Designing a minibinder for a bacterial ferredoxin

The surface this binder covers on its target, a bacterial ferredoxin, is a stretch of helices edged by loops. Alanine, methionine and isoleucine make much of it nonpolar, with aromatic rings and charged side chains set among them. The binder is a helical miniprotein of 90 residues that meets this surface with its first two helices and the loop between them.

Target sequence: MSHHLTEAVKACITACDECATECGNCFTHMVGKESSNDCPACCIECAAMCRMCADAMARNSPFQKEICALCAKICDWCAEQCDAHDMDHCKRCAEACRRCAEACRSMGG

Starting binder: DEDEEERRRRRREEIIYYILYLFYAALQMARRNAGRYGAEEAKYIAEILKRNFLELLREVSGGDDDDDATGRALAFFERIERDFLRFLDS

Backbone model:
């Protein structure tokens, strides 16, 4: 029986959880305001993606490699959209998305 | 090798279903925040999510729109989208 929950996997799960939290916060602060880009829709999708990704890693899903790749792609998109907004919650979300994408890419690519 | 092709096809189908679940989950999370936005913003959110879903689906399928799993996922997502918009209009 292999030890799946290595420090690397736990760190990636943590990055996903932090990203989901920041994206949820960003969504809450942005809805009801005018936006010229995909924010805040990207934030709610990214939050859902990060929760799904963390769960897949925690369960040692046989599809976690593909799910992490999808997560990294969505996080890149969300970070780009949030970077266009000069507000604290958008900056934190973009940073969390970049960290999460990097961690997810290291999980399999 | 047909066995390898079949395994790749089944893995692709599973990822398509994860994409479908993702969009369902995102719309459910948006719905739980109903009251913070109106019907016009809800349409905008749904359109952006749908656009991103279709891009992801196309990348996973390699542009093959005739895939049975792709077709079923698209139909199901459109039904979920309709229910979401109808809920916010009521």
């Amino acid at each position: 029986m292999s030890h799946h929950l290595t420090e690397a996997v736990k760190a990636c799960i943590t990055a996903c959880d932090e990203c989901a939290t920041e994206c949820g916060n960003c969504f809450t602060h942005m809805v009801g305001k005018e936006s010229s880009n995909d924010c805040p829709a990207c934030c709610i999708e990214c939050a859902a993606m990060c929760r799904m990704c963390a769960d897949a890693m925690a369960r040692n899903s046989p599809f976690q490699k593909e799910i992490c790749a999808l997560c990294a792609k969505i996080c890149d998109w969300c970070a780009e959209q949030c970077d266009a907004h000069d507000m604290d919650h958008c900056k934190r979300c973009a940073e969390a998305c970049r960290r999460c994408a990097e961690a997810c890419r290291s999980m399999g690519g | 090798d047909e066995d390898e092709e079949e395994r790749r096809r089944r893995r692709r189908e599973e990822i398509i279903y994860y994409i479908l679940y993702l969009f369902y989950a995102a719309l459910q999370m948006a719905r739980r925040n109903a009251g913070r936005y109106g019907a016009e913003e809800a349409k905008y959110i749904a359109e952006i999510l749908k656009r991103n879903f279709l891009e992801l689906l196309r990348e996973v399928s390699g542009g093959d729109d005739d895939d049975d799993a792709t077709g079923r996922a698209l139909a199901f997502f459109e039904r979920i989208e309709r229910d979401f918009l109808r809920f916010l209009d009521s």

Every structure and every shift in binding here comes from computation, with nothing measured in a lab. Each variant makes one or two swaps in the parent, meaning the best design so far. Swaps are always in the binder, and the target's residues are identified as such.

1. What does p.Ala26Tyr do to a helix 1 position that only grazes target Ile44, Glu45 and Ala48? Prediction: the variant is expected to bind far worse, and the parent stays. No reliable bound pose emerges, so there are no new contacts to read. Alanine has just a methyl group, and the target helix probably lies too close to leave room for a tyrosine ring.

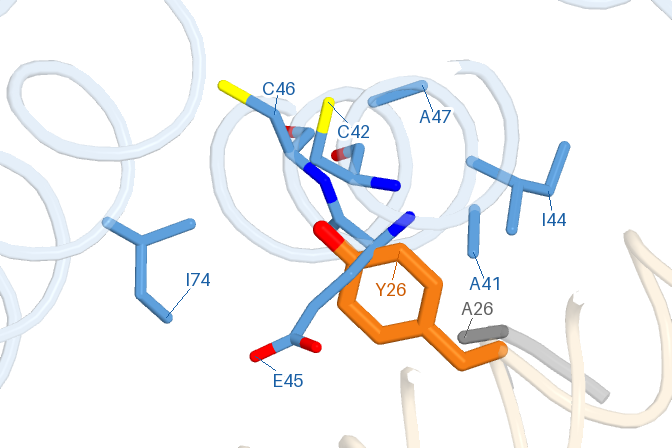
The p.Ala26Tyr swap laid onto the parent's pose, with the old side chain gray, the new one orange, and target residues, including Ile44 and Glu45, blue. Dashes in these pictures mark polar contacts in a single prediction; only those that persist from model to model count as bonds in the text.

2. How do p.Ala26Asn and p.Ala30Leu fare together? Ala26 brushes target Ile44, Glu45 and Ala48, while Ala30, a turn along, just reaches target Phe27 and Ile44. Prediction: computed affinity is much lower, and both swaps are dropped. Asn26 rests against target Ile44 and Glu45, and Leu30 against target Phe27 and Ile44. However, Ile15 and Tyr18 lose target Phe63, and Met29 loses target Ala48. The larger side chains may prop helix 1 out of position.

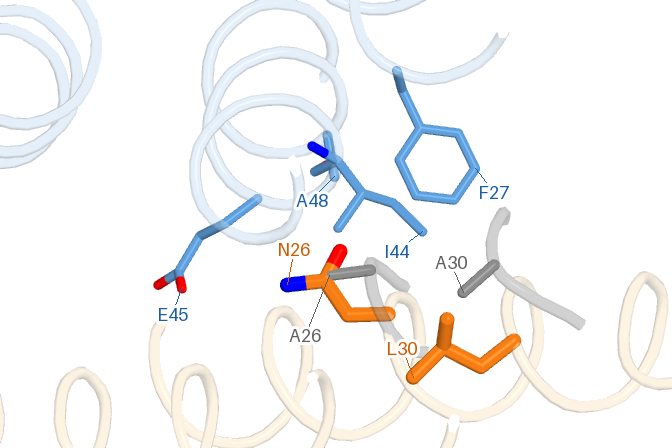
The p.Ala26Asn and p.Ala30Leu swaps beside target Phe27, Ile44, Glu45 and Ala48.

3. What happens with p.Leu22Gly and p.Ile48Asn? Leu22 in helix 1 lies against target Ala48 and Met49, and Ile48 in helix 2 against target Asp38, Ala41 and Trp77. Prediction: the pair is computed to be strongly unfavorable and is discarded. The binder cannot be placed with confidence. Each helix gives up a nonpolar side chain, and glycine tends to destabilize helices, so either swap could be responsible.

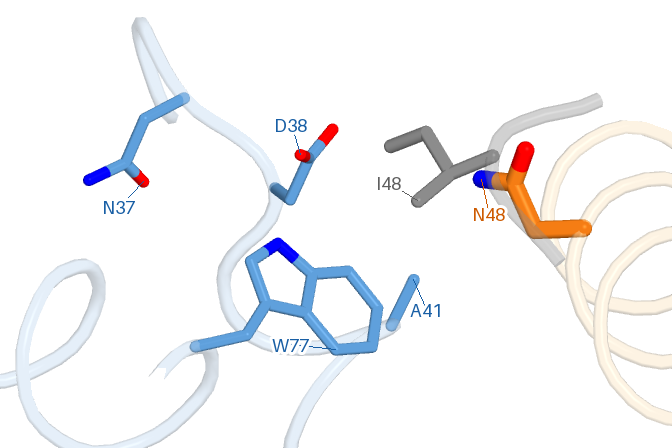
The p.Ile48Asn swap with target Asn37, Asp38, Ala41 and Trp77.

4. What about p.Leu22Tyr with p.Glu59Ser? Leu22 touches target Ala48 and Met49, and Glu59 in helix 2 forms a salt bridge with target Lys73. Prediction: modelled affinity is far lower, so the parent stands. The pose is uncertain. Tyrosine may be too bulky for the leucine's space, and serine cannot form a salt bridge, but the two effects are not separated here.

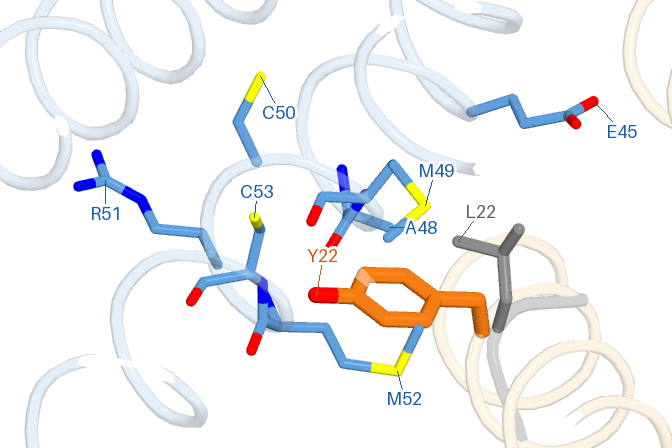
The p.Leu22Tyr swap laid onto the parent's pose, near target Ala48, Met49 and Met52.

5. What follows from p.Glu14Phe and p.Tyr44Arg? Glu14 in helix 1 leans on target Phe63, and Tyr44 in helix 2 hydrogen bonds to the backbone of target Asn37. Prediction: this variant is expected to bind better and becomes the parent. Phe14 touches target Phe63 and Ile67, while Arg44 keeps the backbone bond. Tyr18 gains target Met49 and Leu70, although it and Ile15 lose target Phe63. A ring plausibly suits this nonpolar patch better than a carboxylate does, but neither swap can take the credit alone.

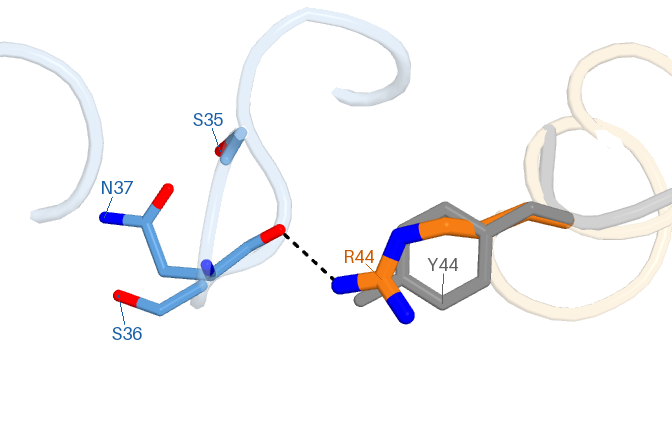
The p.Tyr44Arg swap beside target Ser35, Ser36 and Asn37.

6. How does the new parent respond to p.Leu22Tyr and p.Leu49Tyr? Leu22 now contacts target Glu45, Ala48, Met49 and Met52, and Leu49 in helix 2 meets target Ala41 and Glu45. Prediction: binding is computed to be far worse, and neither swap is kept. No dependable pose is found. Both variants carrying Tyr22 fare badly, which suggests crowding there, though each has a second swap.

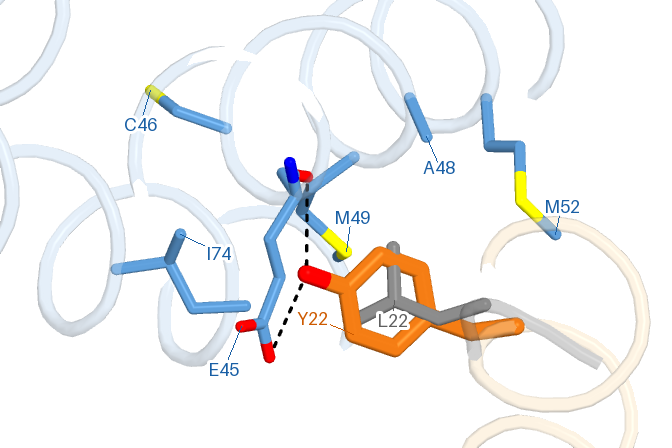
The p.Leu22Tyr swap among target Glu45, Ala48, Met49 and Met52.

7. What does p.Leu56Tyr do where helix 2 rests on target Leu70, Lys73 and Ile74? Prediction: computed affinity is higher, and Tyr56 joins Phe14 and Arg44 in the parent. The tyrosine retains all those neighbors and also reaches target Glu45 with a hydrogen bond. Binder Glu55 gains a salt bridge to target Lys73, while helix 1 gives up some contact with target Ile67 and Leu70. Tyrosine likely fits because its ring covers nonpolar surface while its hydroxyl serves the nearby carboxylate.

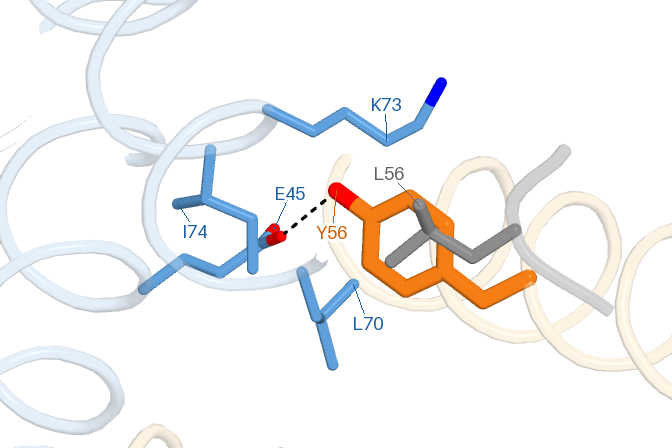
The p.Leu56Tyr swap with target Glu45, Leu70, Lys73 and Ile74.

8. What comes of p.Tyr21Glu with p.Leu49Phe? Tyr21 in helix 1 touches target Met52, and Leu49 in this parent touches target Glu45. Prediction: expected affinity is about the same, so the parent is retained. Glu21 still meets target Met52. Phe49 spreads over target Ala41, Ile44 and Glu45, while Ala26 loses its contact with target Ile44. The swaps may each be neutral, or they may offset one another.

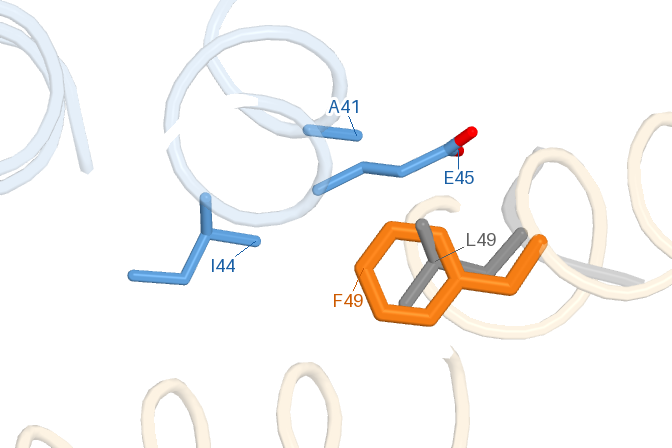
The p.Leu49Phe swap beside target Ala41, Ile44 and Glu45.

9. How does p.Tyr21Arg play out, replacing the ring that lies on target Met52? Prediction: the swap is computed to be roughly neutral and is not adopted. Arg21 maintains that contact, and Arg36 slips away from target Thr28. Tyrosine, glutamate and arginine all reach the methionine, so the carbon stem of a side chain may be all this position needs.

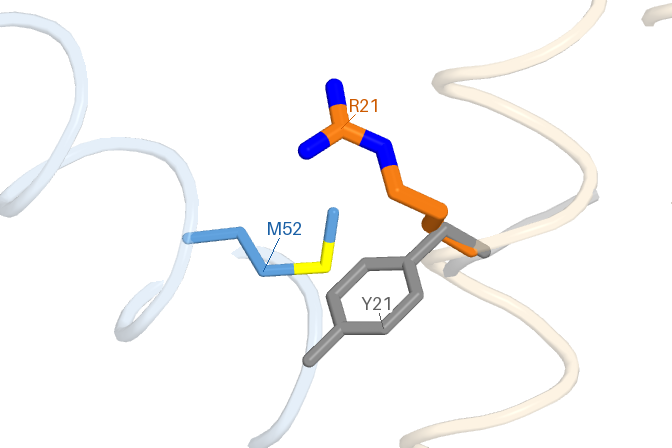
The p.Tyr21Arg swap next to target Met52.

10. What is the effect of p.Arg36Leu in the binder's loop, where arginine lies across target Thr28 and Val31? Prediction: modelled binding hardly changes, and Arg36 stays. Leucine touches the same residues. Farther off, Tyr18 gains target Leu70 but loses its hydrogen bond to the backbone of target Met52. The arginine's charge appears to contribute little.

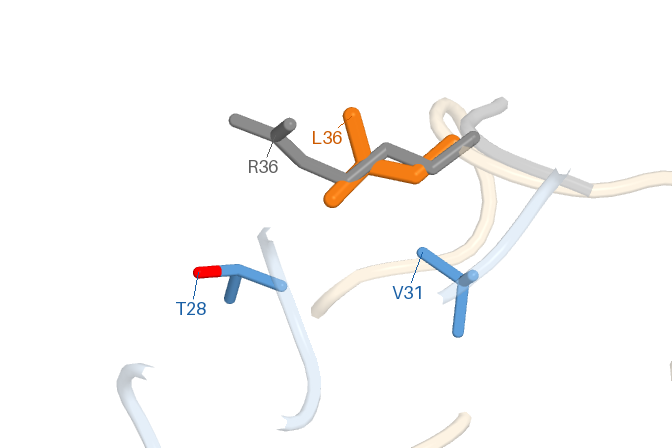
The p.Arg36Leu swap with target Thr28 and Val31.

11. What does p.Ile15Asp do at the point where helix 1 meets target Phe63 and Glu66? Prediction: the variant is expected to bind worse and is set aside. Asp15 makes no lasting contact with the target. Arg11 and Tyr18 also lose their hydrogen bonds to the backbone of target Pro62 and Met52, respectively. A short, charged side chain probably cannot replace the nonpolar bulk of isoleucine, especially beside a glutamate.

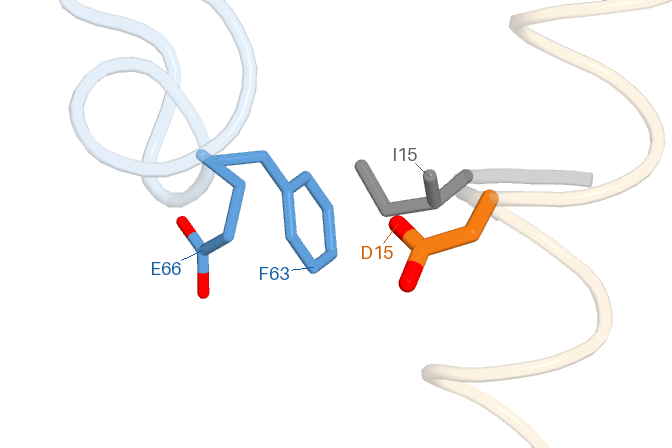
The p.Ile15Asp swap near target Phe63 and Glu66.

12. How does p.Leu49Phe fare alone, in place of the leucine touching target Glu45? Prediction: computed affinity is essentially unchanged, and the parent keeps its leucine. The ring again covers target Ala41, Ile44 and Glu45, and Ala26 again loses target Ile44. Contact gained on one helix may simply be traded for contact on the other.

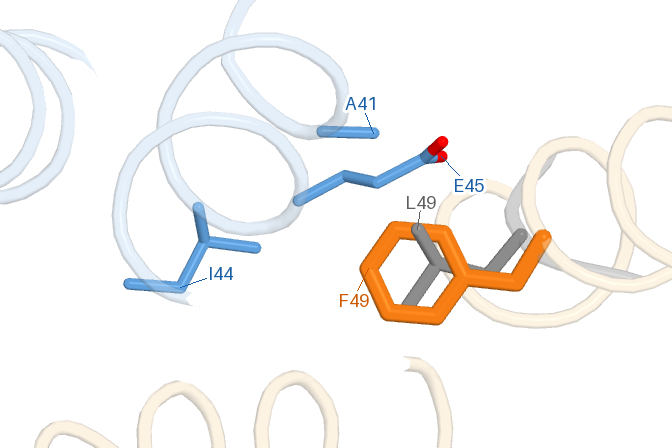
The p.Leu49Phe swap with target Ala41, Ile44 and Glu45.

13. What about p.Ile15Met and p.Tyr18Leu, a turn apart on helix 1? Ile15 contacts target Phe63 and Glu66. Tyr18 sits against target Met49, Met52 and Ile67 and hydrogen bonds to the backbone of that Met52. Prediction: the pair is computed to be unfavorable and is dropped. Met15 exchanges target Phe63 for Leu70, and Leu18 loses target Met49 and the hydrogen bond. Arg11 also loses its bond to target Pro62. Both replacements are nonpolar, so shape or the missing hydroxyl may explain the decline.

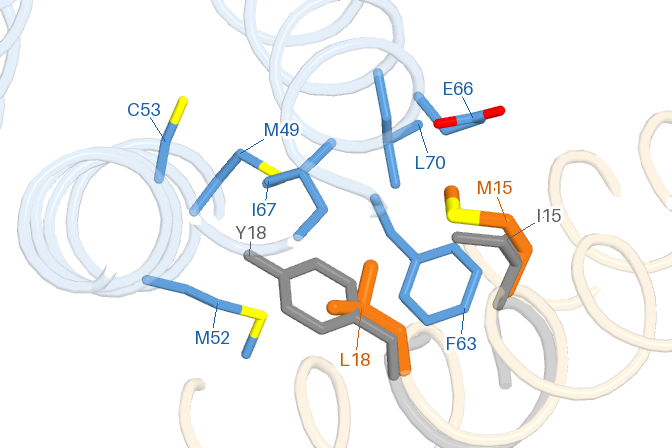
The p.Tyr18Leu and p.Ile15Met swaps among target Met49, Met52, Phe63, Glu66, Ile67 and Leu70.

14. What happens with p.Glu41Tyr early in helix 2, where glutamate touches target Val31 and hydrogen bonds to the backbone of target Gly32? Prediction: the variant is expected to bind about as well as the parent, which stays. Tyr41 bonds to the backbone of target Met30, Gly32 and Lys33 and reaches target Pro40. Meanwhile, Met29 loses target Ala47 and Ala48, and Ala26 loses target Ile44. Those losses may cancel the richer contact with the target's loop.

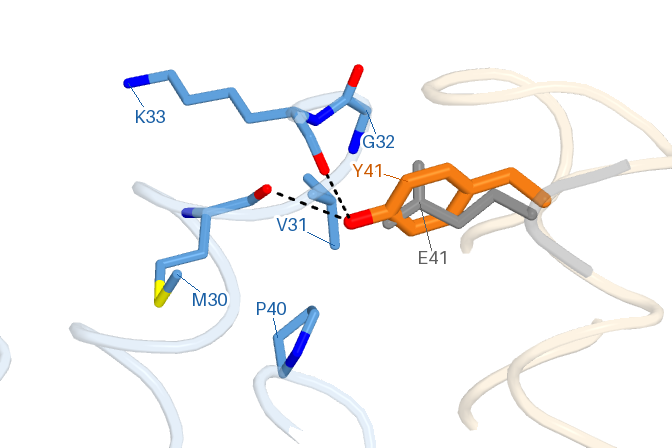
The p.Glu41Tyr swap beside target Met30, Val31, Gly32, Lys33 and Pro40.

15. How do p.Ile15Glu and p.Leu22Ala combine? Ile15 rests on target Phe63 and Glu66, and Leu22 on target Ala48, Met49 and Met52. Prediction: modelled affinity is much lower, and the parent is unchanged. Glu15 puts a negative charge close to target Glu66, and Ala22 retains only target Met52. Arg11 and Tyr18 lose their bonds to the target backbone. Charge repulsion and an underfilled space at position 22 probably both contribute.

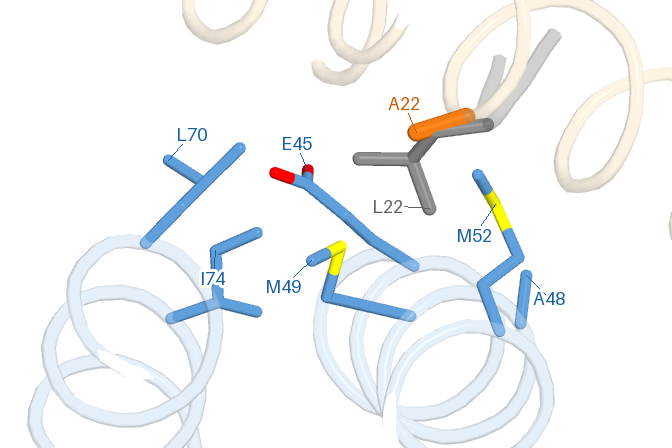
The p.Leu22Ala swap with target Glu45, Ala48, Met49 and Met52.

16. What do p.Asn33Tyr and p.Thr70Phe do? Asn33, late in helix 1, touches target Phe27, while Thr70 in helix 3 has no regular contact with the target. Prediction: the pair is computed to make little difference and is not carried forward. Tyr33 keeps target Phe27 and adds a hydrogen bond to target Thr28, which Arg36 no longer touches. Phe70 stays out of the interface. The tyrosine may merely take over from the arginine.

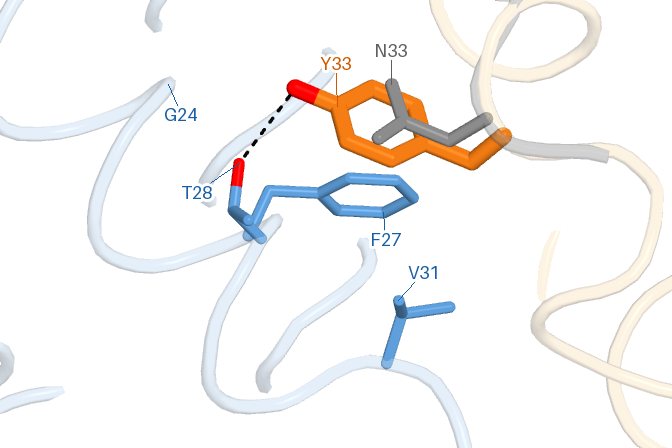
The p.Asn33Tyr swap near target Gly24, Phe27, Thr28 and Val31.

17. What results from p.Ile15Arg with p.Ile45Glu? Ile15 meets target Phe63 and Glu66, and Ile45 in helix 2 lies against target Phe27 and Ala41. Prediction: the variant is expected to bind far worse and is rejected. Despite its opposite charge, Arg15 only skims target Glu66, and Tyr18 loses its bond to the target backbone. Glu45 in the binder keeps the isoleucine's neighbors, which places a charge against nonpolar surface. The cost of burying that charge and the lost packing at position 15 are both plausible causes.

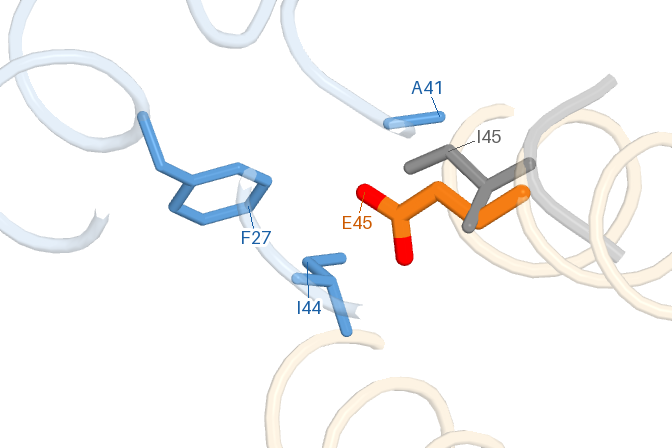
The p.Ile45Glu swap beside target Phe27, Ala41 and Ile44.

The best design overall is variant 7, which carries p.Glu14Phe, p.Tyr44Arg and p.Leu56Tyr. It is predicted to bind far better than the starting binder, and its interface is modelled with confidence.

Final binder: DEDEEERRRRRREFIIYYILYLFYAALQMARRNAGRYGAEEAKRIAEILKRNFLEYLREVSGGDDDDDATGRALAFFERIERDFLRFLDS

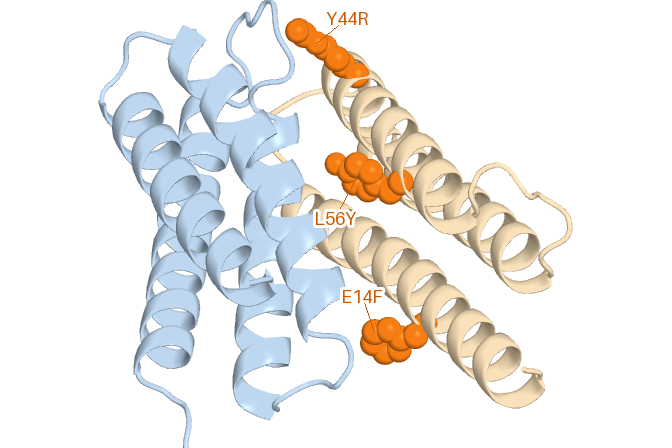
The whole final complex, with the target pale blue, the binder pale orange, and side chains that differ from the start as orange spheres.

So what does this ferredoxin want from a binder? Along helix 1, the predictions favor a close, largely nonpolar fit. Ile15 lies on target Phe63 and Glu66, Leu22 covers target Ala48, Met49 and Met52, and a small Ala26 faces target Ile44. Tyr18 offers a ring to the target's methionines and a hydrogen bond to its backbone. The evidence for positions 18 and 22 comes only from paired swaps.

On helix 2, the clearest predicted gain is tyrosine at position 56, which covers target Leu70, Lys73 and Ile74 while bonding to target Glu45. The isoleucines at 45 and 48 also look worth keeping, though neither was changed alone, and salt bridges to target Asp38 and Lys73 flank the contact. Phe14 and Arg44 are favored as a pair.

Binder positions 21, 33, 36 and 41 accept the swaps tried with little predicted change, as does phenylalanine at 49, so extra contacts alone do not signal a gain. The predictions favor avoiding bulk at 26, a tiny residue or tyrosine at 22, and charge at 15 and probably at 45.